The binder covers a largely hydrophobic surface of its target, formed by several helices and the edge of a β-strand. The target is a fatty acyl-CoA reductase from flowering plants (Mesangiospermae), and the sequence shown may be one domain of it.

Target sequence: MDFESITEFLANKTIFVTGATGFIAKILVEKILRIQPNVNKLYLLVRARDAQAAHVRLQHEVLAKELFKVVREKWGANFESFVSDKITVVAGDTSYENLGLTVDQLKEMHKDIDVVINVAATTKFDER

Starting minibinder, 72 residues: QTLPEETEAARQLYRLVVDEAGEPLIMNMFFKAEGATPEDNILWMITVQLDEDGEIVATVERLDLDELAANQ

Predicted complex (target, then binder):
Amino acid sequence: MDFESITEFLANKTIFVTGATGFIAKILVEKILRIQPNVNKLYLLVRARDAQAAHVRLQHEVLAKELFKVVREKWGANFESFVSDKITVVAGDTSYENLGLTVDQLKEMHKDIDVVINVAATTKFDER
Amino acid sequence: QTLPEETEAARQLYRLVVDEAGEPLIMNMFFKAEGATPEDNILWMITVQLDEDGEIVATVERLDLDELAANQ
């Protein structure tokens, strides 16, 4: 089956995104929320000591940015409830293989997650 | 062999952000295989990047998580 539209693909999907405080990952998250508000859930992996620290980083480094202006204007007073319903932060460390997760953790995640997205800028470009 | 349907989804997800990168970008994406049973533990690993000519290219690998766990 061909996907005619990424918007159609994203409907009701549960998506796990790594490096969510990175520039490109933030753009991806904003675009998904803007083009498909009916995504089921975005799990955002944030490097942090624990879940509370990850939530603080999400608020300050992702959601407070000017990048989310369009989504804020669309949802107005409902922006916070929309984001609370759609985004769950996960504390972790993406510097390790398999997103810093064991194979067992990946097996558990894929039961409930449709897509895992790891965003990386190639650092090998300069050294090739 | 035909590429999994998820390949085009991966290319389109990459296309959403590639123009904003300002430098070469690689995205690794793991998709649950459609139609697989929960016990199959099969994923598609799809790596998307630009080639030398600036065209979006996708590389697909089938991952069997049970085999990976057994080989650790």

All structures and effects described here come from computation, not from experiment. Each step makes one or more swaps in the template, meaning the best design so far. Target residues are labelled as such, and all others belong to the binder.

## Step 1: E23D and K32R

Problem: Loop residue Glu23 only grazes target Ala121. Lys32, on the first strand, rests against target His110 and hydrogen-bonds to the backbone of target His110 and Lys111. What do E23D and K32R, both preserving charge, do together?

Solution: The variant is a better predicted binder and becomes the template. Asp23 has no lasting contact, while Arg32 hydrogen-bonds to the backbone of target Met109 and His110. Arginine may suit the carbonyls at this helix end, but neither swap is tested alone.

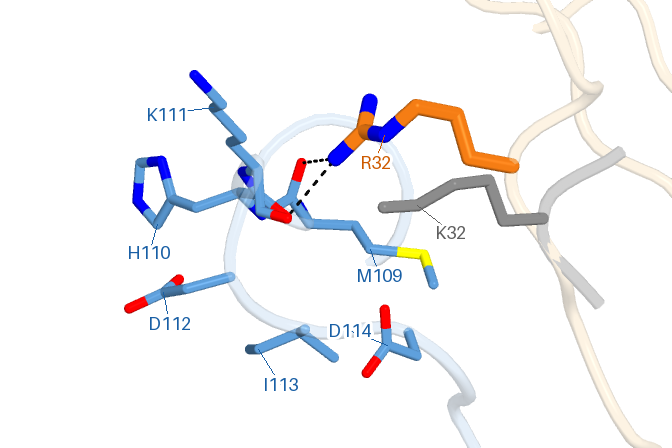
K32R beside target residues Met109 to Asp114, with the old side chain gray, the new one orange and the target blue. Dashes in these pictures mark polar contacts in a single prediction; only those that persist from model to model count as bonds in the text.

## Step 2: E8K and Q12E

Problem: In the first helix, Glu8 brushes target Ser5, and Gln12 touches target Asp2 and Ile6, hydrogen-bonding to their backbones. How do the charge changes E8K and Q12E fare?

Solution: Predicted affinity is about the same, and the template stays. Lys8 lies against target Ser5, while Glu12 meets target Phe3 and keeps the bond to target Ile6. Charge seems to matter little here, unless the two effects cancel.

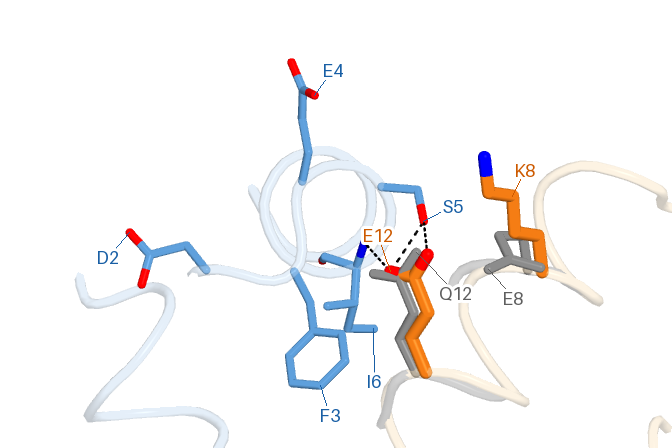
Q12E and E8K beside target residues Asp2 to Ile6.

## Step 3: E20W and R32Y

Problem: Glu20, in the first helix, forms a salt bridge with target Lys31 and touches target Ile27 and Leu67. Arg32 bonds to the backbone of target Met109 and His110. What follows when E20W and R32Y make both aromatic?

Solution: The variant scores far below the template and is set aside. It cannot be placed reliably on the target, so its contacts are unknown. Bulky rings in place of charged groups may disrupt both polar interactions, though either swap could be responsible.

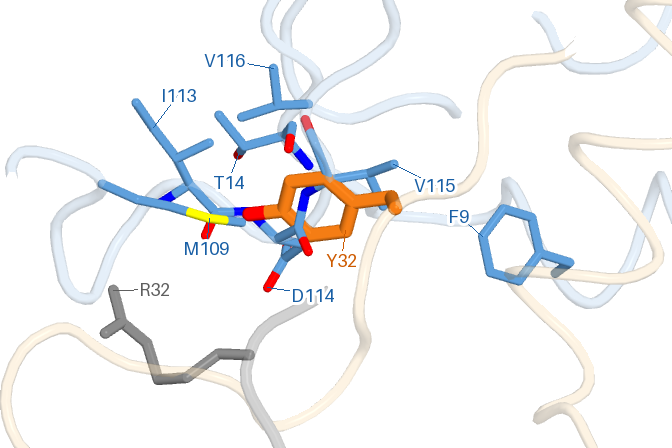
R32Y laid onto the template's pose, near target Met109, Ile113, Asp114 and Val115.

## Step 4: E6Q

Problem: Glu6, early in the first helix, leans on target Phe9. Does removing its charge with E6Q matter?

Solution: The variant scores level with the template, which is kept. Gln6 only skims target Phe9, and contacts elsewhere are both gained and lost. This position apparently does not need a negative charge.

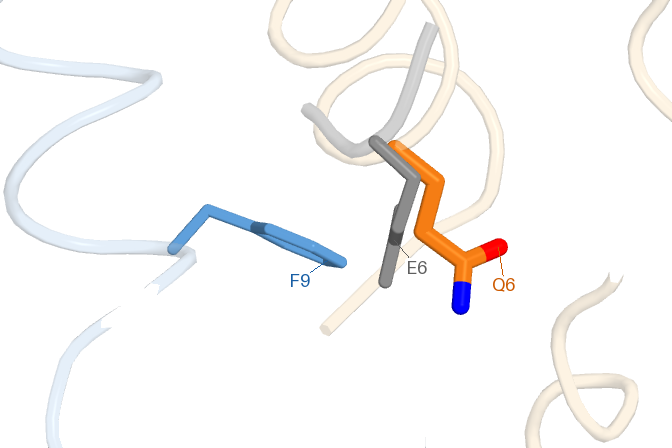
E6Q next to target Phe9.

## Step 5: L25P

Problem: Leu25 sits in the loop just before the first strand and contacts target Ile24. What is the effect of L25P?

Solution: Predicted affinity is much lower, so leucine stays. Pro25 touches target Ile24 and Phe125, but the binder shifts, and Gln12 loses its hydrogen bonds to the target backbone. Proline restricts the main chain and lacks an amide hydrogen, which may distort the approach to the strand that pairs with the target.

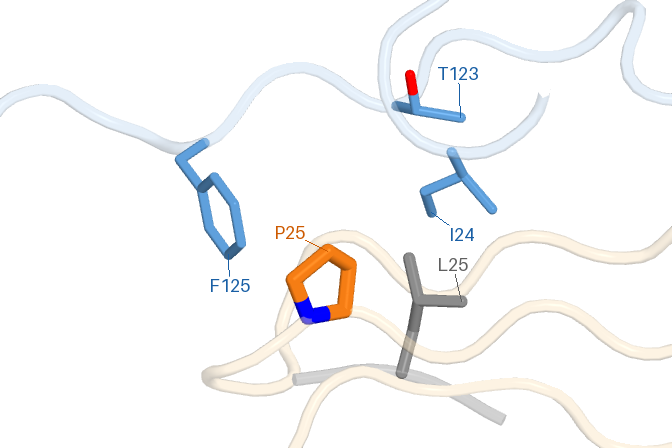
L25P near target Ile24, Thr123 and Phe125, with the old binder laid onto the variant's pose.

## Step 6: E8D

Problem: Glu8 makes only glancing contact with target Ser5. What happens when E8D shortens it by one carbon?

Solution: Predicted affinity is essentially unchanged, and the template stands. Asp8 has no persistent target contact, suggesting that the original touch contributes little.

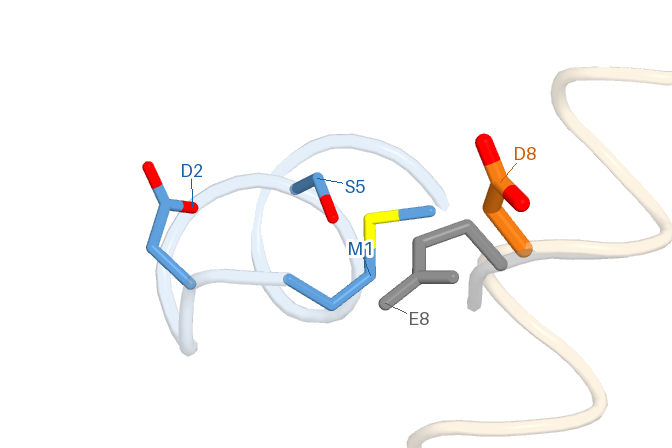
E8D near target Met1, Asp2 and Ser5.

## Step 7: A9G and L43I

Problem: Ala9, in the first helix, nestles against target Ile6 and Phe9. Leu43, on the second strand, meets target Leu106 and Met109. How does the pair A9G and L43I compare?

Solution: It is a far poorer predicted binder and is dropped. No dependable bound arrangement emerges. Glycine removes a packing methyl group and tends to loosen helices, while isoleucine branches closer to the backbone than leucine, so either could contribute.

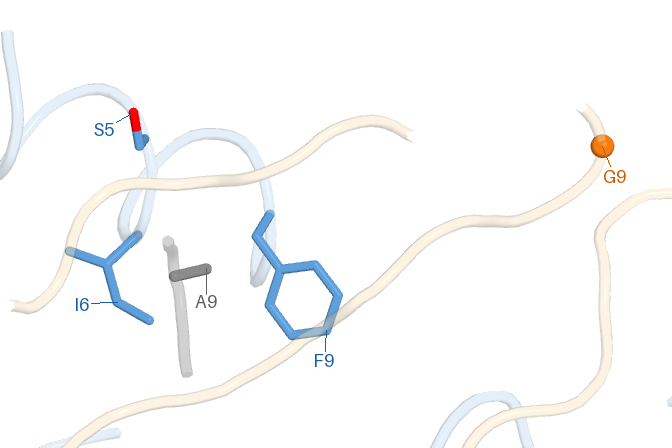
A9G laid onto the template's pose, beside target Ser5, Ile6 and Phe9.

## Step 8: L25F

Problem: Leu25 reaches from its loop to target Ile24. What does an aromatic ring, introduced by L25F, do there?

Solution: Predicted affinity is higher, and Phe25 joins Asp23 and Arg32 in the template. The ring keeps contact with target Ile24 and also reaches target Val119, while Ala9 and Gln12 pick up target Ser5. The larger side chain probably fills the hydrophobic space between the target's helix and strand more completely.

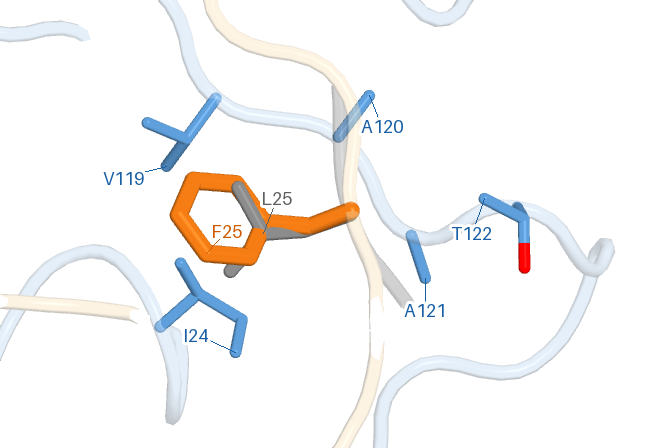
L25F with target Ile24 and Val119 to Thr122.

## Step 9: L13I

Problem: Leu13, midway along the first helix, lies against target Ile6 and Leu28. Does changing it to its isomer, with L13I, make a difference?

Solution: The variant is inferior by the score, so Leu13 remains. Ile13 still touches target Ile6 but trades target Leu28 for target Ile117, and nearby Glu6 and Ala9 lose contacts. Branching at the β-carbon may change how the helix seats, even though hydrophobicity is similar.

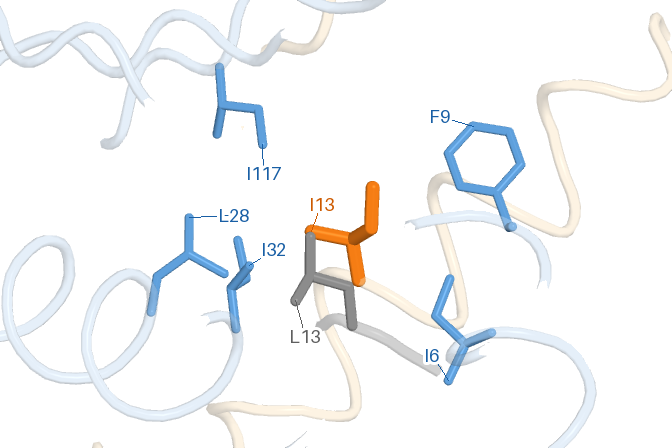
L13I among target Ile6, Phe9, Leu28, Ile32 and Ile117.

## Step 10: L68V

Problem: Leu68, in the second helix, touches target Val103. What comes of trimming it with L68V?

Solution: The two designs score about alike, and the template keeps leucine. Val68 still reaches target Val103, so a smaller hydrophobic group seems sufficient.

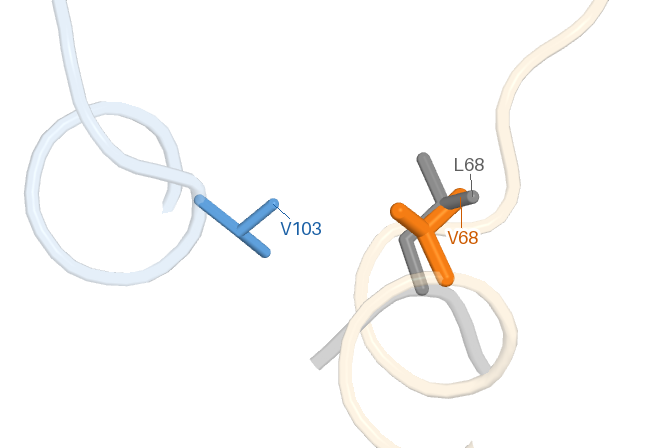
L68V next to target Val103.

## Step 11: F25V and N28Y

Problem: Phe25 spans target Ile24 and Val119. Asn28, on the first strand, pairs backbone to backbone with target Asn118. How do F25V and N28Y perform together?

Solution: The variant is a poorer predicted binder, and neither swap is kept. Val25 touches only target Ile24, whereas Tyr28 retains the backbone bond and adds packing against target Asn118. Losing the reach to target Val119 is a plausible cause, in line with step 8, but the tyrosine's share is unknown.

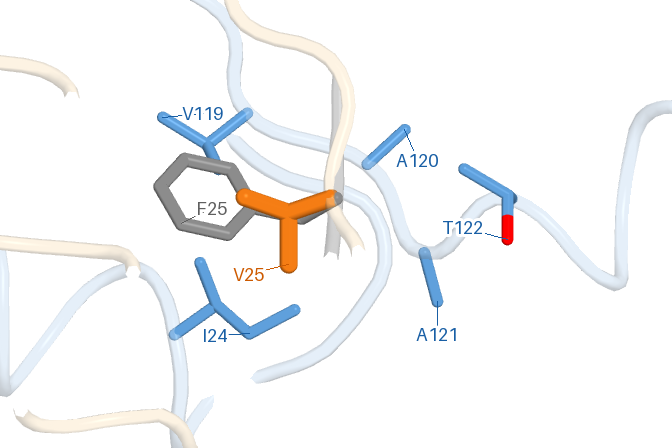
F25V with target Ile24 and Val119 to Thr122.

## Step 12: A9S and F25L

Problem: Ala9 now contacts target Ser5, Ile6 and Phe9, and Phe25 contacts target Ile24 and Val119. What results from adding a hydroxyl with A9S and restoring leucine with F25L?

Solution: The variant scores far below the template and is discarded. The binder moves, Ser9 has no stable contact, and Leu25 meets target Asn118 instead. Step 8 suggests that leucine accounts for some of the loss. Since earlier templates carry Leu25 without this shift, a polar serine facing hydrophobic residues probably adds to it.

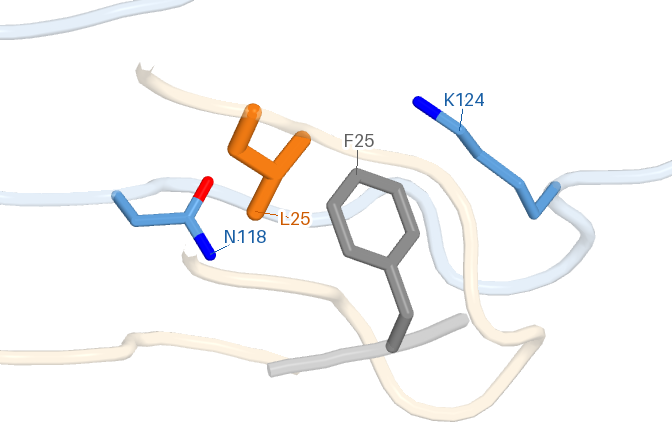
F25L near target Asn118 and Lys124, with the old binder laid onto the variant's pose.

## Step 13: A9P

Problem: The methyl group of Ala9 faces target Ser5, Ile6 and Phe9. What does A9P do on its own?

Solution: Predicted affinity is much lower, and alanine stays. The binder changes position, Pro9 holds no steady contact, and Glu6 and Gln12 lose interactions too. Proline probably disturbs the helix where it lies close to the target. All three replacements tried here are consistent with a need for a small, nonpolar, helix-favoring residue.

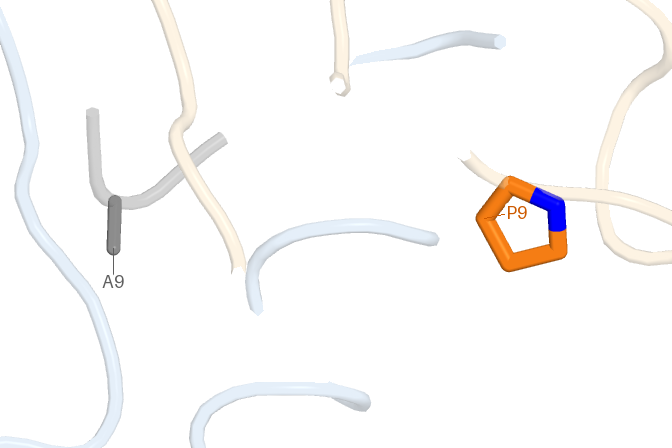
A9P, with the old binder laid onto the variant's pose and no target residue near enough to draw.

## Step 14: V17I and V18I

Problem: In the first helix, Val17 sits against target Ile27 and Leu28, while Val18 has no regular partner on the target. What if V17I and V18I enlarge each by one carbon?

Solution: The variant is a comparable predicted binder, and the template is unchanged. Ile17 touches the same residues and Ile18 stays out of contact. Position 17 seems to have room for a little more bulk, with no evident benefit.

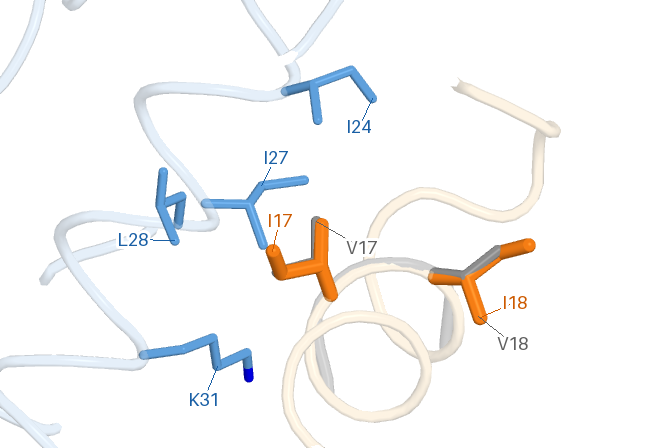
V17I and V18I near target Ile24, Ile27, Leu28 and Lys31.

## Step 15: E8H and V17Y

Problem: In the current template, Glu8 rests on target Ser5, and Val17 on target Ile27 and Leu28. Where do E8H and V17Y leave the design?

Solution: It is far inferior by the score and is not carried forward. His8 scarcely meets target Ser5. Tyr17 keeps valine's partners, touches target Ile24 and hydrogen-bonds to its backbone, yet Ala9 and Gln12 lose contacts. Because position 8 tolerates other swaps, the likelier cause is the large ring levering the helix away, though this pair cannot prove it.

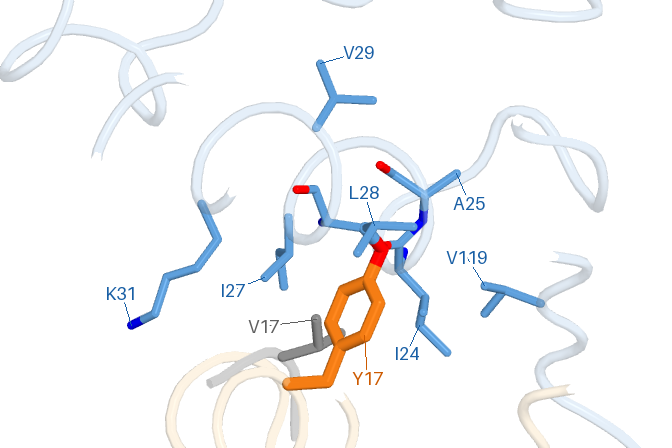
V17Y among target Ile24, Ile27, Leu28, Lys31 and Val119.

## Step 16: D23G

Problem: Loop residue Asp23 makes no sustained contact with the target. What happens when D23G removes its side chain?

Solution: Predicted affinity holds roughly steady, and Asp23 is retained. Gly23 makes no sustained contact either. The side chain appears dispensable, which hints that Arg32 matters more in step 1 without establishing it.

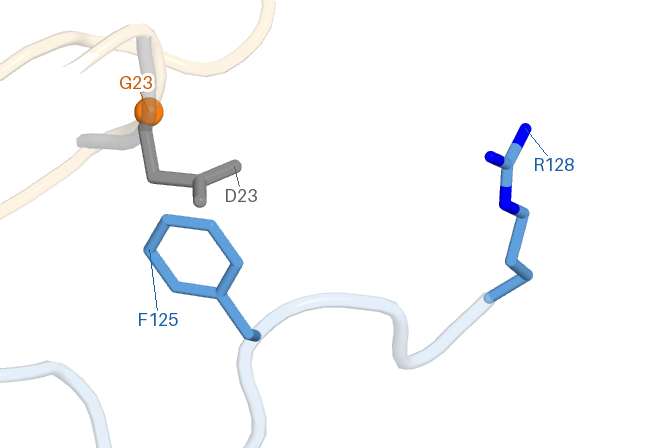
D23G near target Phe125 and Arg128.

## Step 17: L43Y

Problem: Leu43, on the second strand, now lies against target His110. How does L43Y fare?

Solution: The variant scores below the template, so leucine is kept. Tyr43 hardly touches target His110, and loop residue Pro38 loses both its backbone hydrogen bond to that histidine and its contact with target Lys111. The longer, rigid side chain may fit badly and displace the neighboring loop.

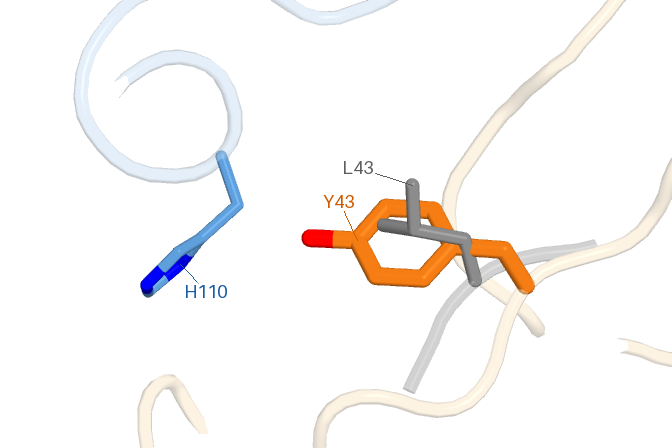
L43Y next to target His110.

## Step 18: A36F

Problem: Ala36 lies in the loop between the strands, with no consistent target contact. Does the large hydrophobic side chain of A36F change anything?

Solution: The variant scores on a par with the template and is not adopted. Phe36 also finds no partner, presumably because it sits too far from the target.

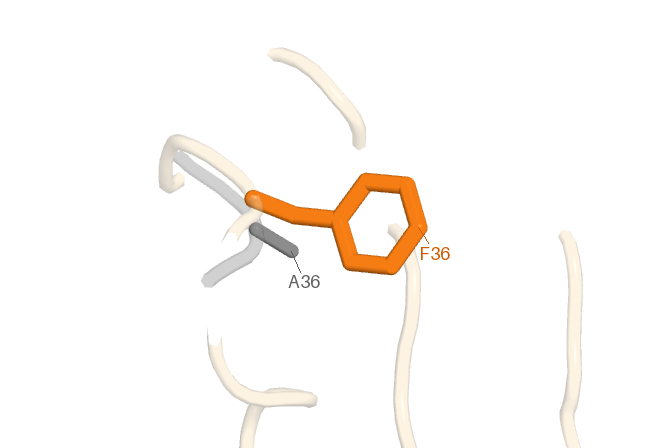
A36F, with no target residue near enough to draw.

## What the target wants

The best design overall is the template from step 8. It carries E23D, K32R and L25F, has a confidently modelled interface, and is a far better predicted binder than the start.

Final sequence: QTLPEETEAARQLYRLVVDEAGDPFIMNMFFRAEGATPEDNILWMITVQLDEDGEIVATVERLDLDELAANQ

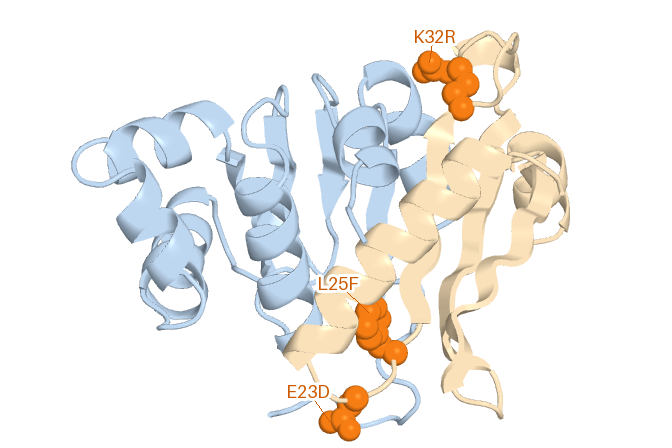
The final complex, with the target pale blue, the binder pale orange and the side chains that differ from the start as orange spheres.

The predictions favor a binder that pairs with the target's strand and covers the hydrophobic surface around it. Ile26, Asn28 and Phe30 make backbone hydrogen bonds to target Ala120, Asn118 and Val116. Just before that strand, position 25 does best with phenylalanine, which bridges target Ile24 and Val119.

Along the first helix, the predictions favor a close fit: alanine at 9 against target Ile6 and Phe9, leucine at 13, and a modest aliphatic residue such as valine or isoleucine at 17. On the second strand, leucine at 43 is preferred to tyrosine beside target His110. The best design also has salt bridges from Glu20 to target Lys31 and from Asp66 to target Lys107, and a hydrogen bond from Arg32 to the backbone of target His110, although no step isolates their contributions.

The predictions disfavor proline at 9 or 25 and isoleucine at 13. Paired swaps also cast doubt on glycine or serine at 9, valine at 25, and large aromatics at 17, 20 or 32. Positions 6, 8, 18, 23, 36 and 68 each accept at least one replacement with little change in predicted affinity.